Side-chain variants of a minibinder against a Bacillus VWA domain-containing protein

The target was a VWA domain-containing protein from Bacillus.

Target sequence: MDKLQEVKKFDITIFTSWLKKYAECGEGLEKAWHFLIEQAELAEKRQEIIEENKRQQDVTVHQFRQAQEELQRLNKENDRFRKALHQFTNMKAVRTAPELVIQKYSRYAQEVLEGRGMEGDVK

Starting binder sequence: SRFIRIARNFLALLQLIAPDDIDDPDFDEAVSEAEETLKNAGDNPSVETMKKIFSLLLRSMQNMLAFWEANQ

All structures and changes in binding were predicted computationally, and none was measured experimentally.

Trial 1 put asparagine in place of binder Phe10, which touched target Leu29, Ala32 and Trp33, and threonine in place of Lys51, which formed salt bridges with target Asp2 and Glu44. Predicted binding was reduced relative to the starting design. No reliable pose emerged, but the edits probably sacrificed both hydrophobic packing and charge pairing.

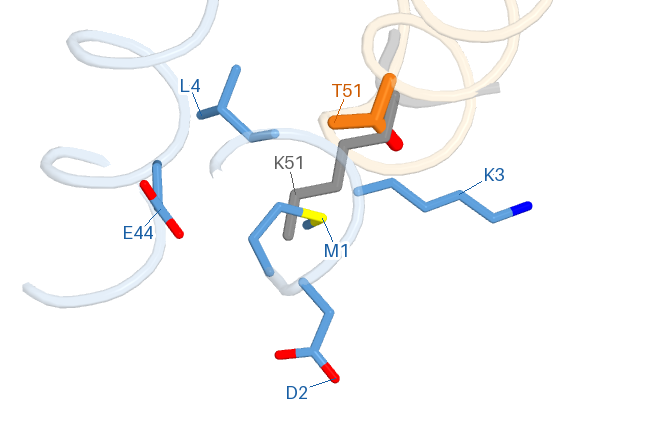
Threonine (orange) in place of Lys51 (gray), with target Asp2, Lys3, Leu4 and Glu44 (blue). Dashes in these pictures mark polar contacts in a single prediction; a bond that most other predictions lack is treated as absent in the text.

In trial 2, phenylalanine replaced binder Leu14, which touched target Phe15, and valine replaced Met61, which lay among target Phe10, Ile12, Phe15 and Trp33. The variant scored below the starting design. Its placement was uncertain, though short, branched valine may lack methionine's reach into this aromatic cluster.

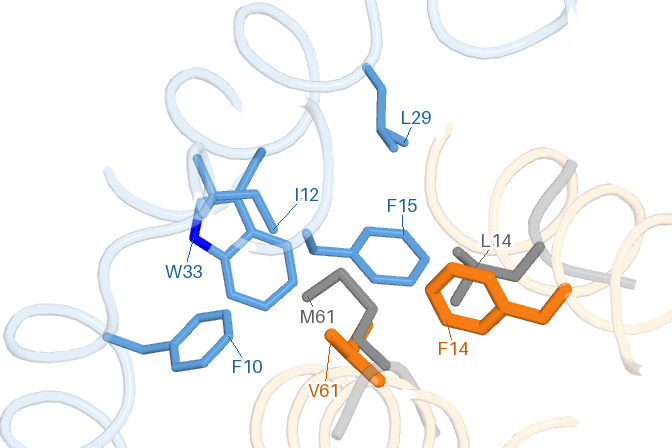
Valine in place of Met61 and phenylalanine in place of Leu14, with target Phe10, Phe15 and Trp33.

Trial 3 tested tyrosine in place of binder Leu58, which met target Glu6, Val7 and Phe10, and valine in place of Glu69, which met target Trp18. The pair was computed to be unfavorable. Without a dependable structure, the loss could not be traced to either edit.

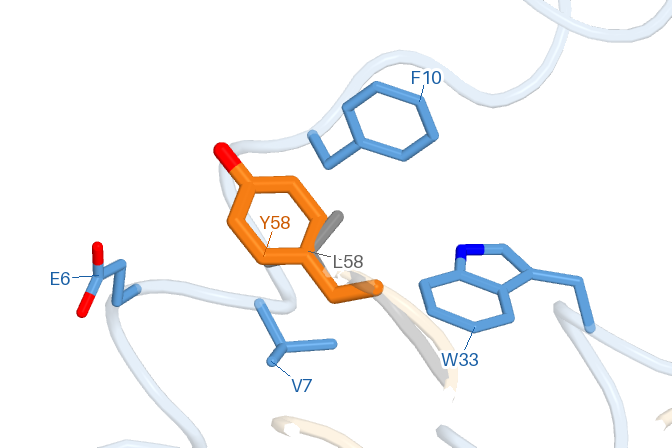
Tyrosine in place of Leu58, with target Glu6, Val7, Phe10 and Trp33.

Trial 4 introduced phenylalanine in place of binder Arg2 and arginine in place of Leu14, residues that rested on target Phe35 and Phe15, respectively. Predicted binding was greatly reduced. The complex was not modelled with confidence, but burying a charge beside target Phe15 would plausibly be costly.

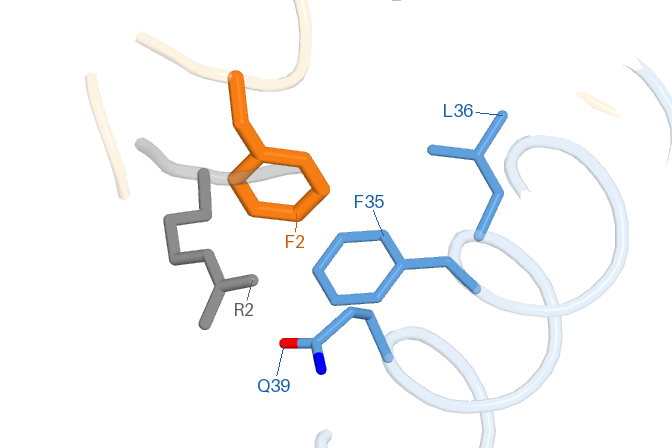
Phenylalanine in place of Arg2, overlaid on the earlier pose, with target Phe35, Leu36 and Gln39.

In trial 5, valine replaced binder Phe3, which touched target Leu36, and tryptophan replaced Leu65, which sat among target Phe10, Ile14, Phe15 and Trp18. The variant was inferior by the score. Its contacts were uncertain; tryptophan may have crowded its site, or valine left a gap.

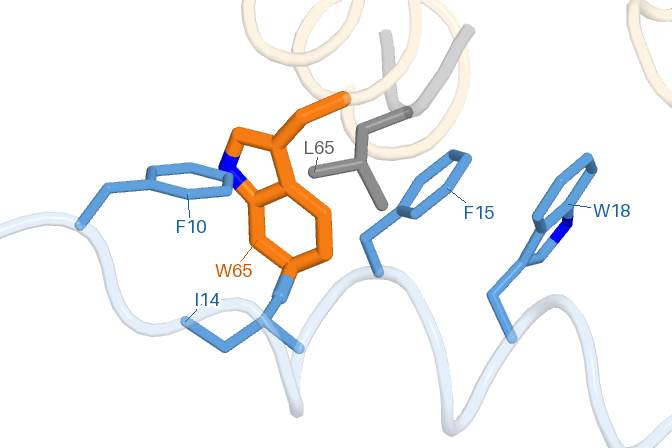
Tryptophan in place of Leu65, with target Phe10, Ile14, Phe15 and Trp18.

Trial 6 put tyrosine in place of both binder Val47, next to target Ala43 and Glu44, and binder Glu69, next to target Trp18. Predicted binding was reduced, and no trustworthy pose was available to explain why.

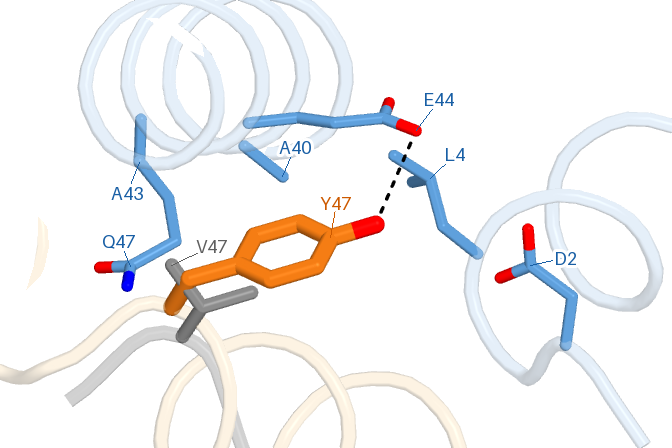
Tyrosine in place of Val47, with target Ala43, Glu44 and Gln47.

In trial 7, threonine replaced both binder Val47, beside target Ala43 and Glu44, and binder Met61, in the target's aromatic cluster. This combination scored below the starting design. The geometry remained unresolved, but small polar side chains probably suited these packing positions poorly.

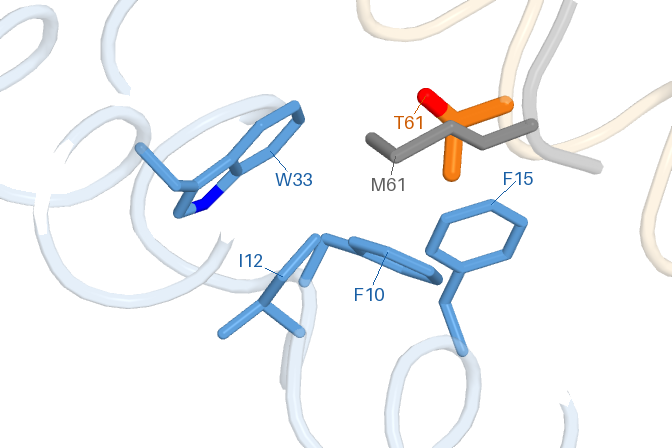
Threonine in place of Met61, with target Phe10, Ile12, Phe15 and Trp33.

Trial 8 combined isoleucine in place of binder Phe10 with serine in place of Met61; both original residues touched target Trp33. The edits were computed to be strongly unfavorable. No reliable arrangement was found, possibly because shrinking both side chains hollowed out the hydrophobic center of the interface.

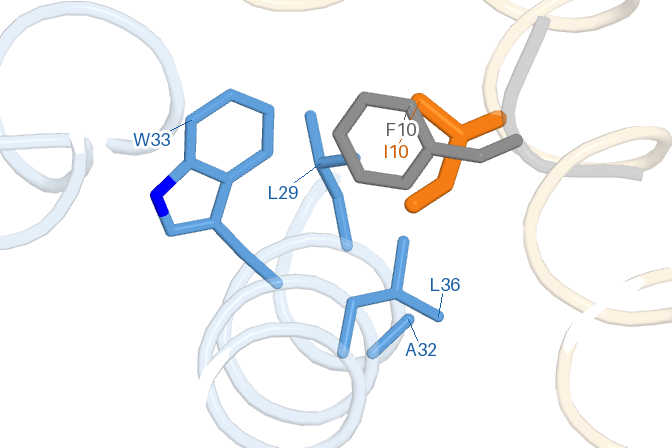
Isoleucine in place of binder Phe10, with target Leu29, Ala32, Trp33 and Leu36.

Trial 9, still on the starting design, put valine in place of binder Ile17, which touched target Phe15 and Leu19, and glutamate in place of Lys52, which only grazed target Lys3. Predicted binding was greatly improved, and this variant became the working design. Val17 lay against target Leu19 and Tyr22, while Glu52 formed a salt bridge with target Lys3. Binder Ala7 and Leu57 also gained contacts with target Leu36 and Trp33, respectively. Turning a like-charge pairing into an attraction may have helped seat the binder, although the two edits were not tested separately.

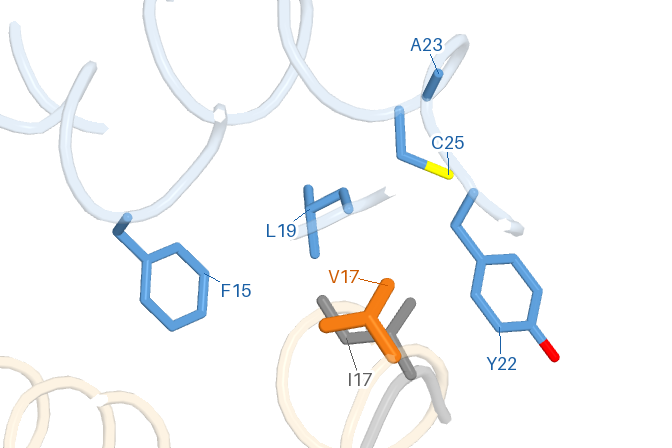
Valine in place of Ile17, with target Phe15, Leu19 and Tyr22.

In trial 10, leucine replaced binder Arg2 and methionine replaced Phe3, which had contacted target Phe35 and Leu36, respectively. The variant scored far below the working design. It could not be placed reliably, leaving the cause open, though flexible methionine may have been a poor substitute for a rigid ring.

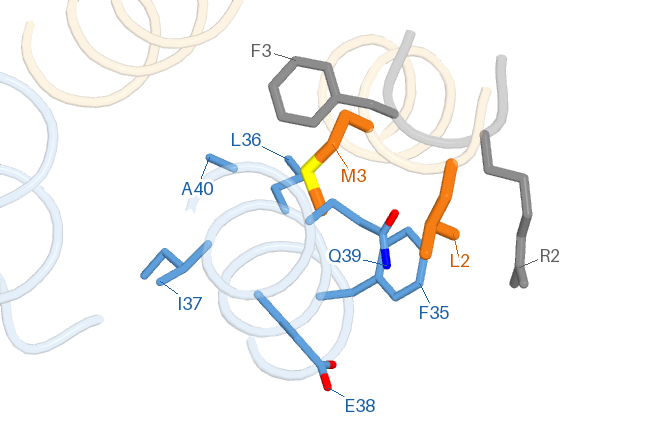
Leucine in place of Arg2 and methionine in place of Phe3, overlaid on the earlier pose, with target Phe35 and Leu36.

Trial 11 tested phenylalanine in place of binder Leu58, beside target Glu6, Val7 and Phe10, and valine in place of Trp68, which covered target Phe15, Trp18 and Leu19. Predicted binding was sharply reduced. The new contacts were uncertain, but valine was unlikely to cover the broad surface that tryptophan had.

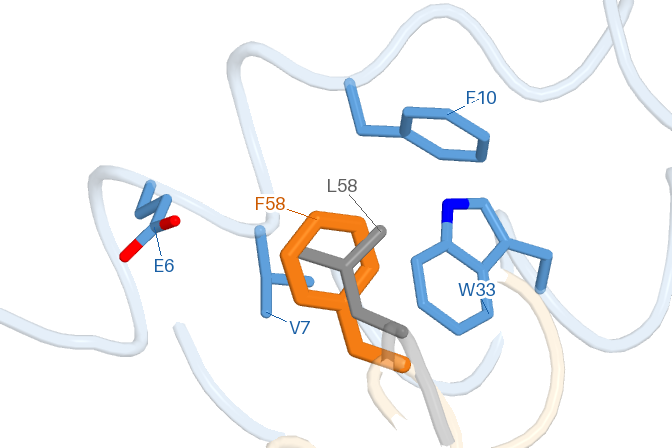
Phenylalanine in place of Leu58, with target Glu6, Val7, Phe10 and Trp33.

Trial 12 put isoleucine in place of binder Ala7, which touched target Leu36, and leucine in place of Lys51, the partner of target Asp2 and Glu44. The result was markedly inferior by the score. Ile7 still met target Leu36, and Leu51 stayed against target Lys3 and Leu4, but both salt bridges disappeared. Binder Phe3 gained target Gln39, while binder Phe54 lost target Leu4. The missing charge pairs were a likely cause, although added bulk at position 7 may have contributed.

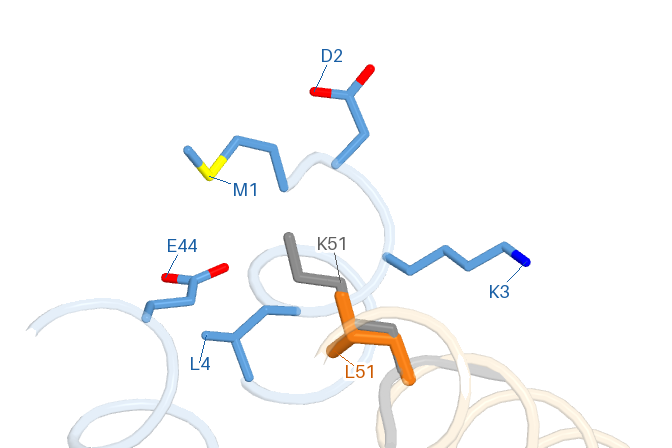
Leucine in place of Lys51, with target Asp2, Lys3, Leu4 and Glu44.

In trial 13, tyrosine replaced both binder Phe3, on target Leu36, and binder Leu65, among target Phe10, Ile14, Phe15 and Trp18. The pair was computed to be highly unfavorable and gave no dependable pose. As in trial 5, a large ring may not have fitted at position 65, but both trials also altered Phe3.

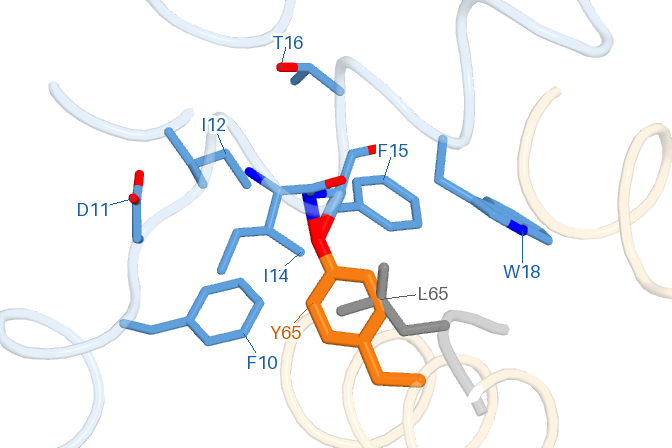
Tyrosine in place of Leu65, with target Phe10, Ile14, Phe15 and Trp18.

Trial 14 introduced valine in place of binder Ile6, which touched target Ala32, Phe35 and Leu36, and lysine in place of Phe54, which contacted target Leu4, Val7, Trp33, Leu36, Ile37 and Ala40. The variant scored far below the working design. Its binding mode was uncertain, plausibly because lysine brought a charge into a nonpolar pocket.

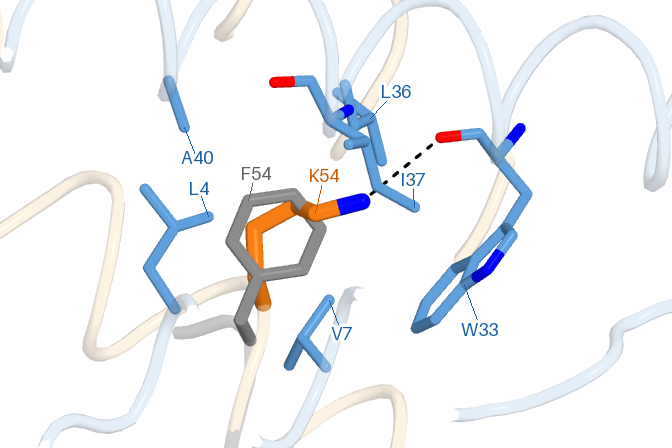
Lysine in place of Phe54, with target Val7, Trp33, Leu36 and Ile37.

In trial 15, alanine replaced binder Phe10, against target Leu29, Ala32 and Trp33, and glutamate replaced binder Leu58, against target Glu6, Val7 and Phe10. Predicted binding was severely reduced. No credible complex emerged; removing the ring may have left a cavity, and glutamate may have been repelled by target Glu6.

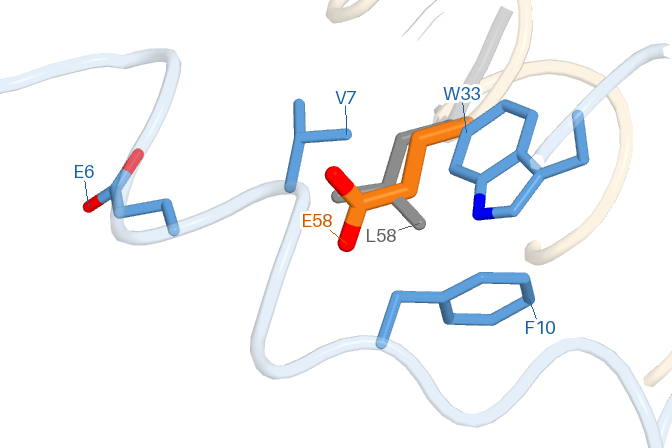
Glutamate in place of Leu58, with target Glu6, Val7, Phe10 and Trp33.

Trial 16 put threonine in place of binder Leu13, which touched target Leu29, and leucine in place of Phe54, in the nonpolar pocket around target Trp33. Predicted binding was improved, and both edits joined the working design. Thr13 met target Cys25 and Leu29, while Leu54 kept target Val7, Trp33, Leu36 and Ile37 but no longer reached Leu4 or Ala40. Binder Leu58 gained target Trp33, and binder Trp68 lost target Leu19. A smaller, still hydrophobic residue at position 54 may have let the helices settle together, though neither edit was isolated.

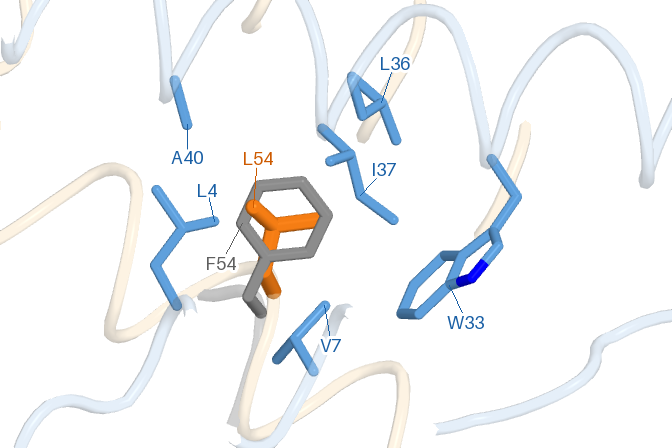
Leucine in place of Phe54, with target Val7, Trp33, Leu36 and Ile37.

Trial 17 tested isoleucine in place of binder Leu65, which touched target Phe10, Ile14, Phe15 and Trp18, and phenylalanine in place of Trp68, which touched target Phe15 and Trp18. The variant scored below the working design. Ile65 lost target Ile14, and Phe68 left target Phe15 to lie on Trp18, Leu19 and Tyr22. Binder Phe10, Thr13 and Leu16 also lost contacts with target Leu36, Cys25 and Tyr22, respectively, suggesting that these conservative edits disturbed packing along the binder's first helix.

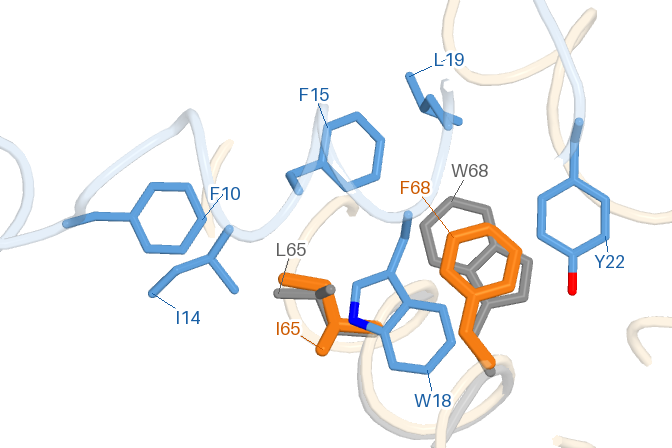
Isoleucine in place of Leu65 and phenylalanine in place of Trp68, with target Ile14, Phe15 and Trp18.

In trial 18, threonine replaced binder Arg2, on target Phe35, and tyrosine replaced binder Leu58, on target Val7, Phe10 and Trp33. Predicted binding was essentially unchanged, and neither edit was kept. Thr2 still touched target Phe35, and Tyr58 retained target Val7 and Phe10 but not Trp33, while binder Leu54 lost target Val7. The remaining packing apparently sufficed.

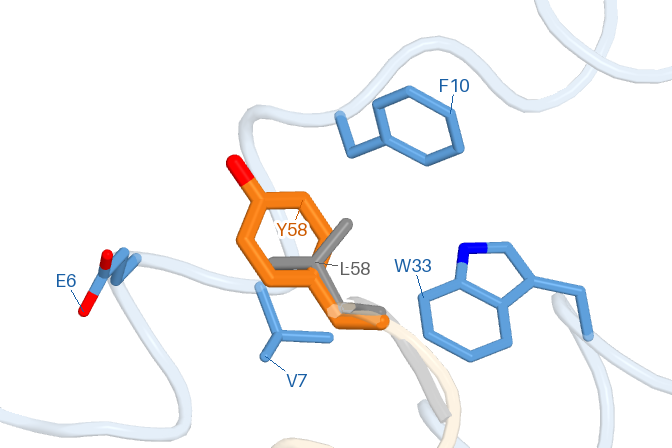
Tyrosine in place of Leu58, with target Glu6, Val7, Phe10 and Trp33.

The best design carried Thr13, Val17, Glu52 and Leu54. It scored far above the starting design, and its interface was predicted with confidence.

Final binder sequence: SRFIRIARNFLATLQLVAPDDIDDPDFDEAVSEAEETLKNAGDNPSVETMKEILSLLLRSMQNMLAFWEANQ

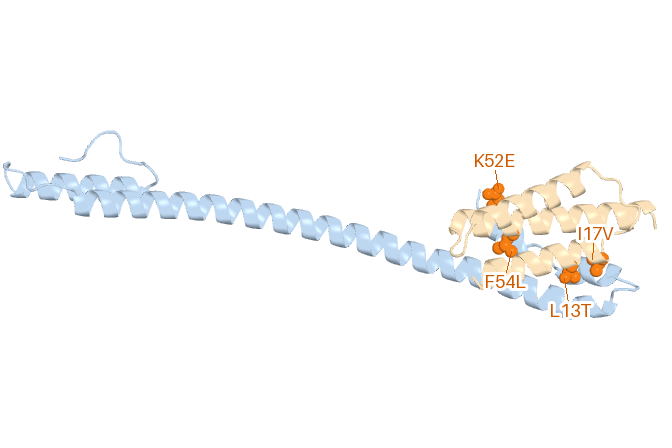
The final complex, with the target pale blue, the binder pale orange and side chains that differ from the start as orange spheres.

Overall, the predictions favored a hydrophobic face built from the binder's first and third helices. On the first, Phe3, Ile6, Ala7 and the ring of Phe10 covered the target helix from Leu29 to Leu36. On the third, Leu54, Leu57, Leu58 and the long, flexible Met61 gathered around target Trp33, while Leu65 and the broad Trp68 covered target Phe15 and Trp18. Beside this face, a positive Lys51 paired with target Asp2 and Glu44. Binder Val17 with Glu52, and Thr13 with Leu54, were favored as pairs, although the Glu52 salt bridge was not among the final contacts. Threonine at position 2 and tyrosine at 58 were tolerated together.

Because all edits came in pairs, preferences at single positions remained inferences. With that limit, the predictions argued against charge at binder positions 14, 54 and 58, smaller or polar residues at 10 and 61, large rings at 65, smaller residues at 68, and replacement of Phe3 or Lys51.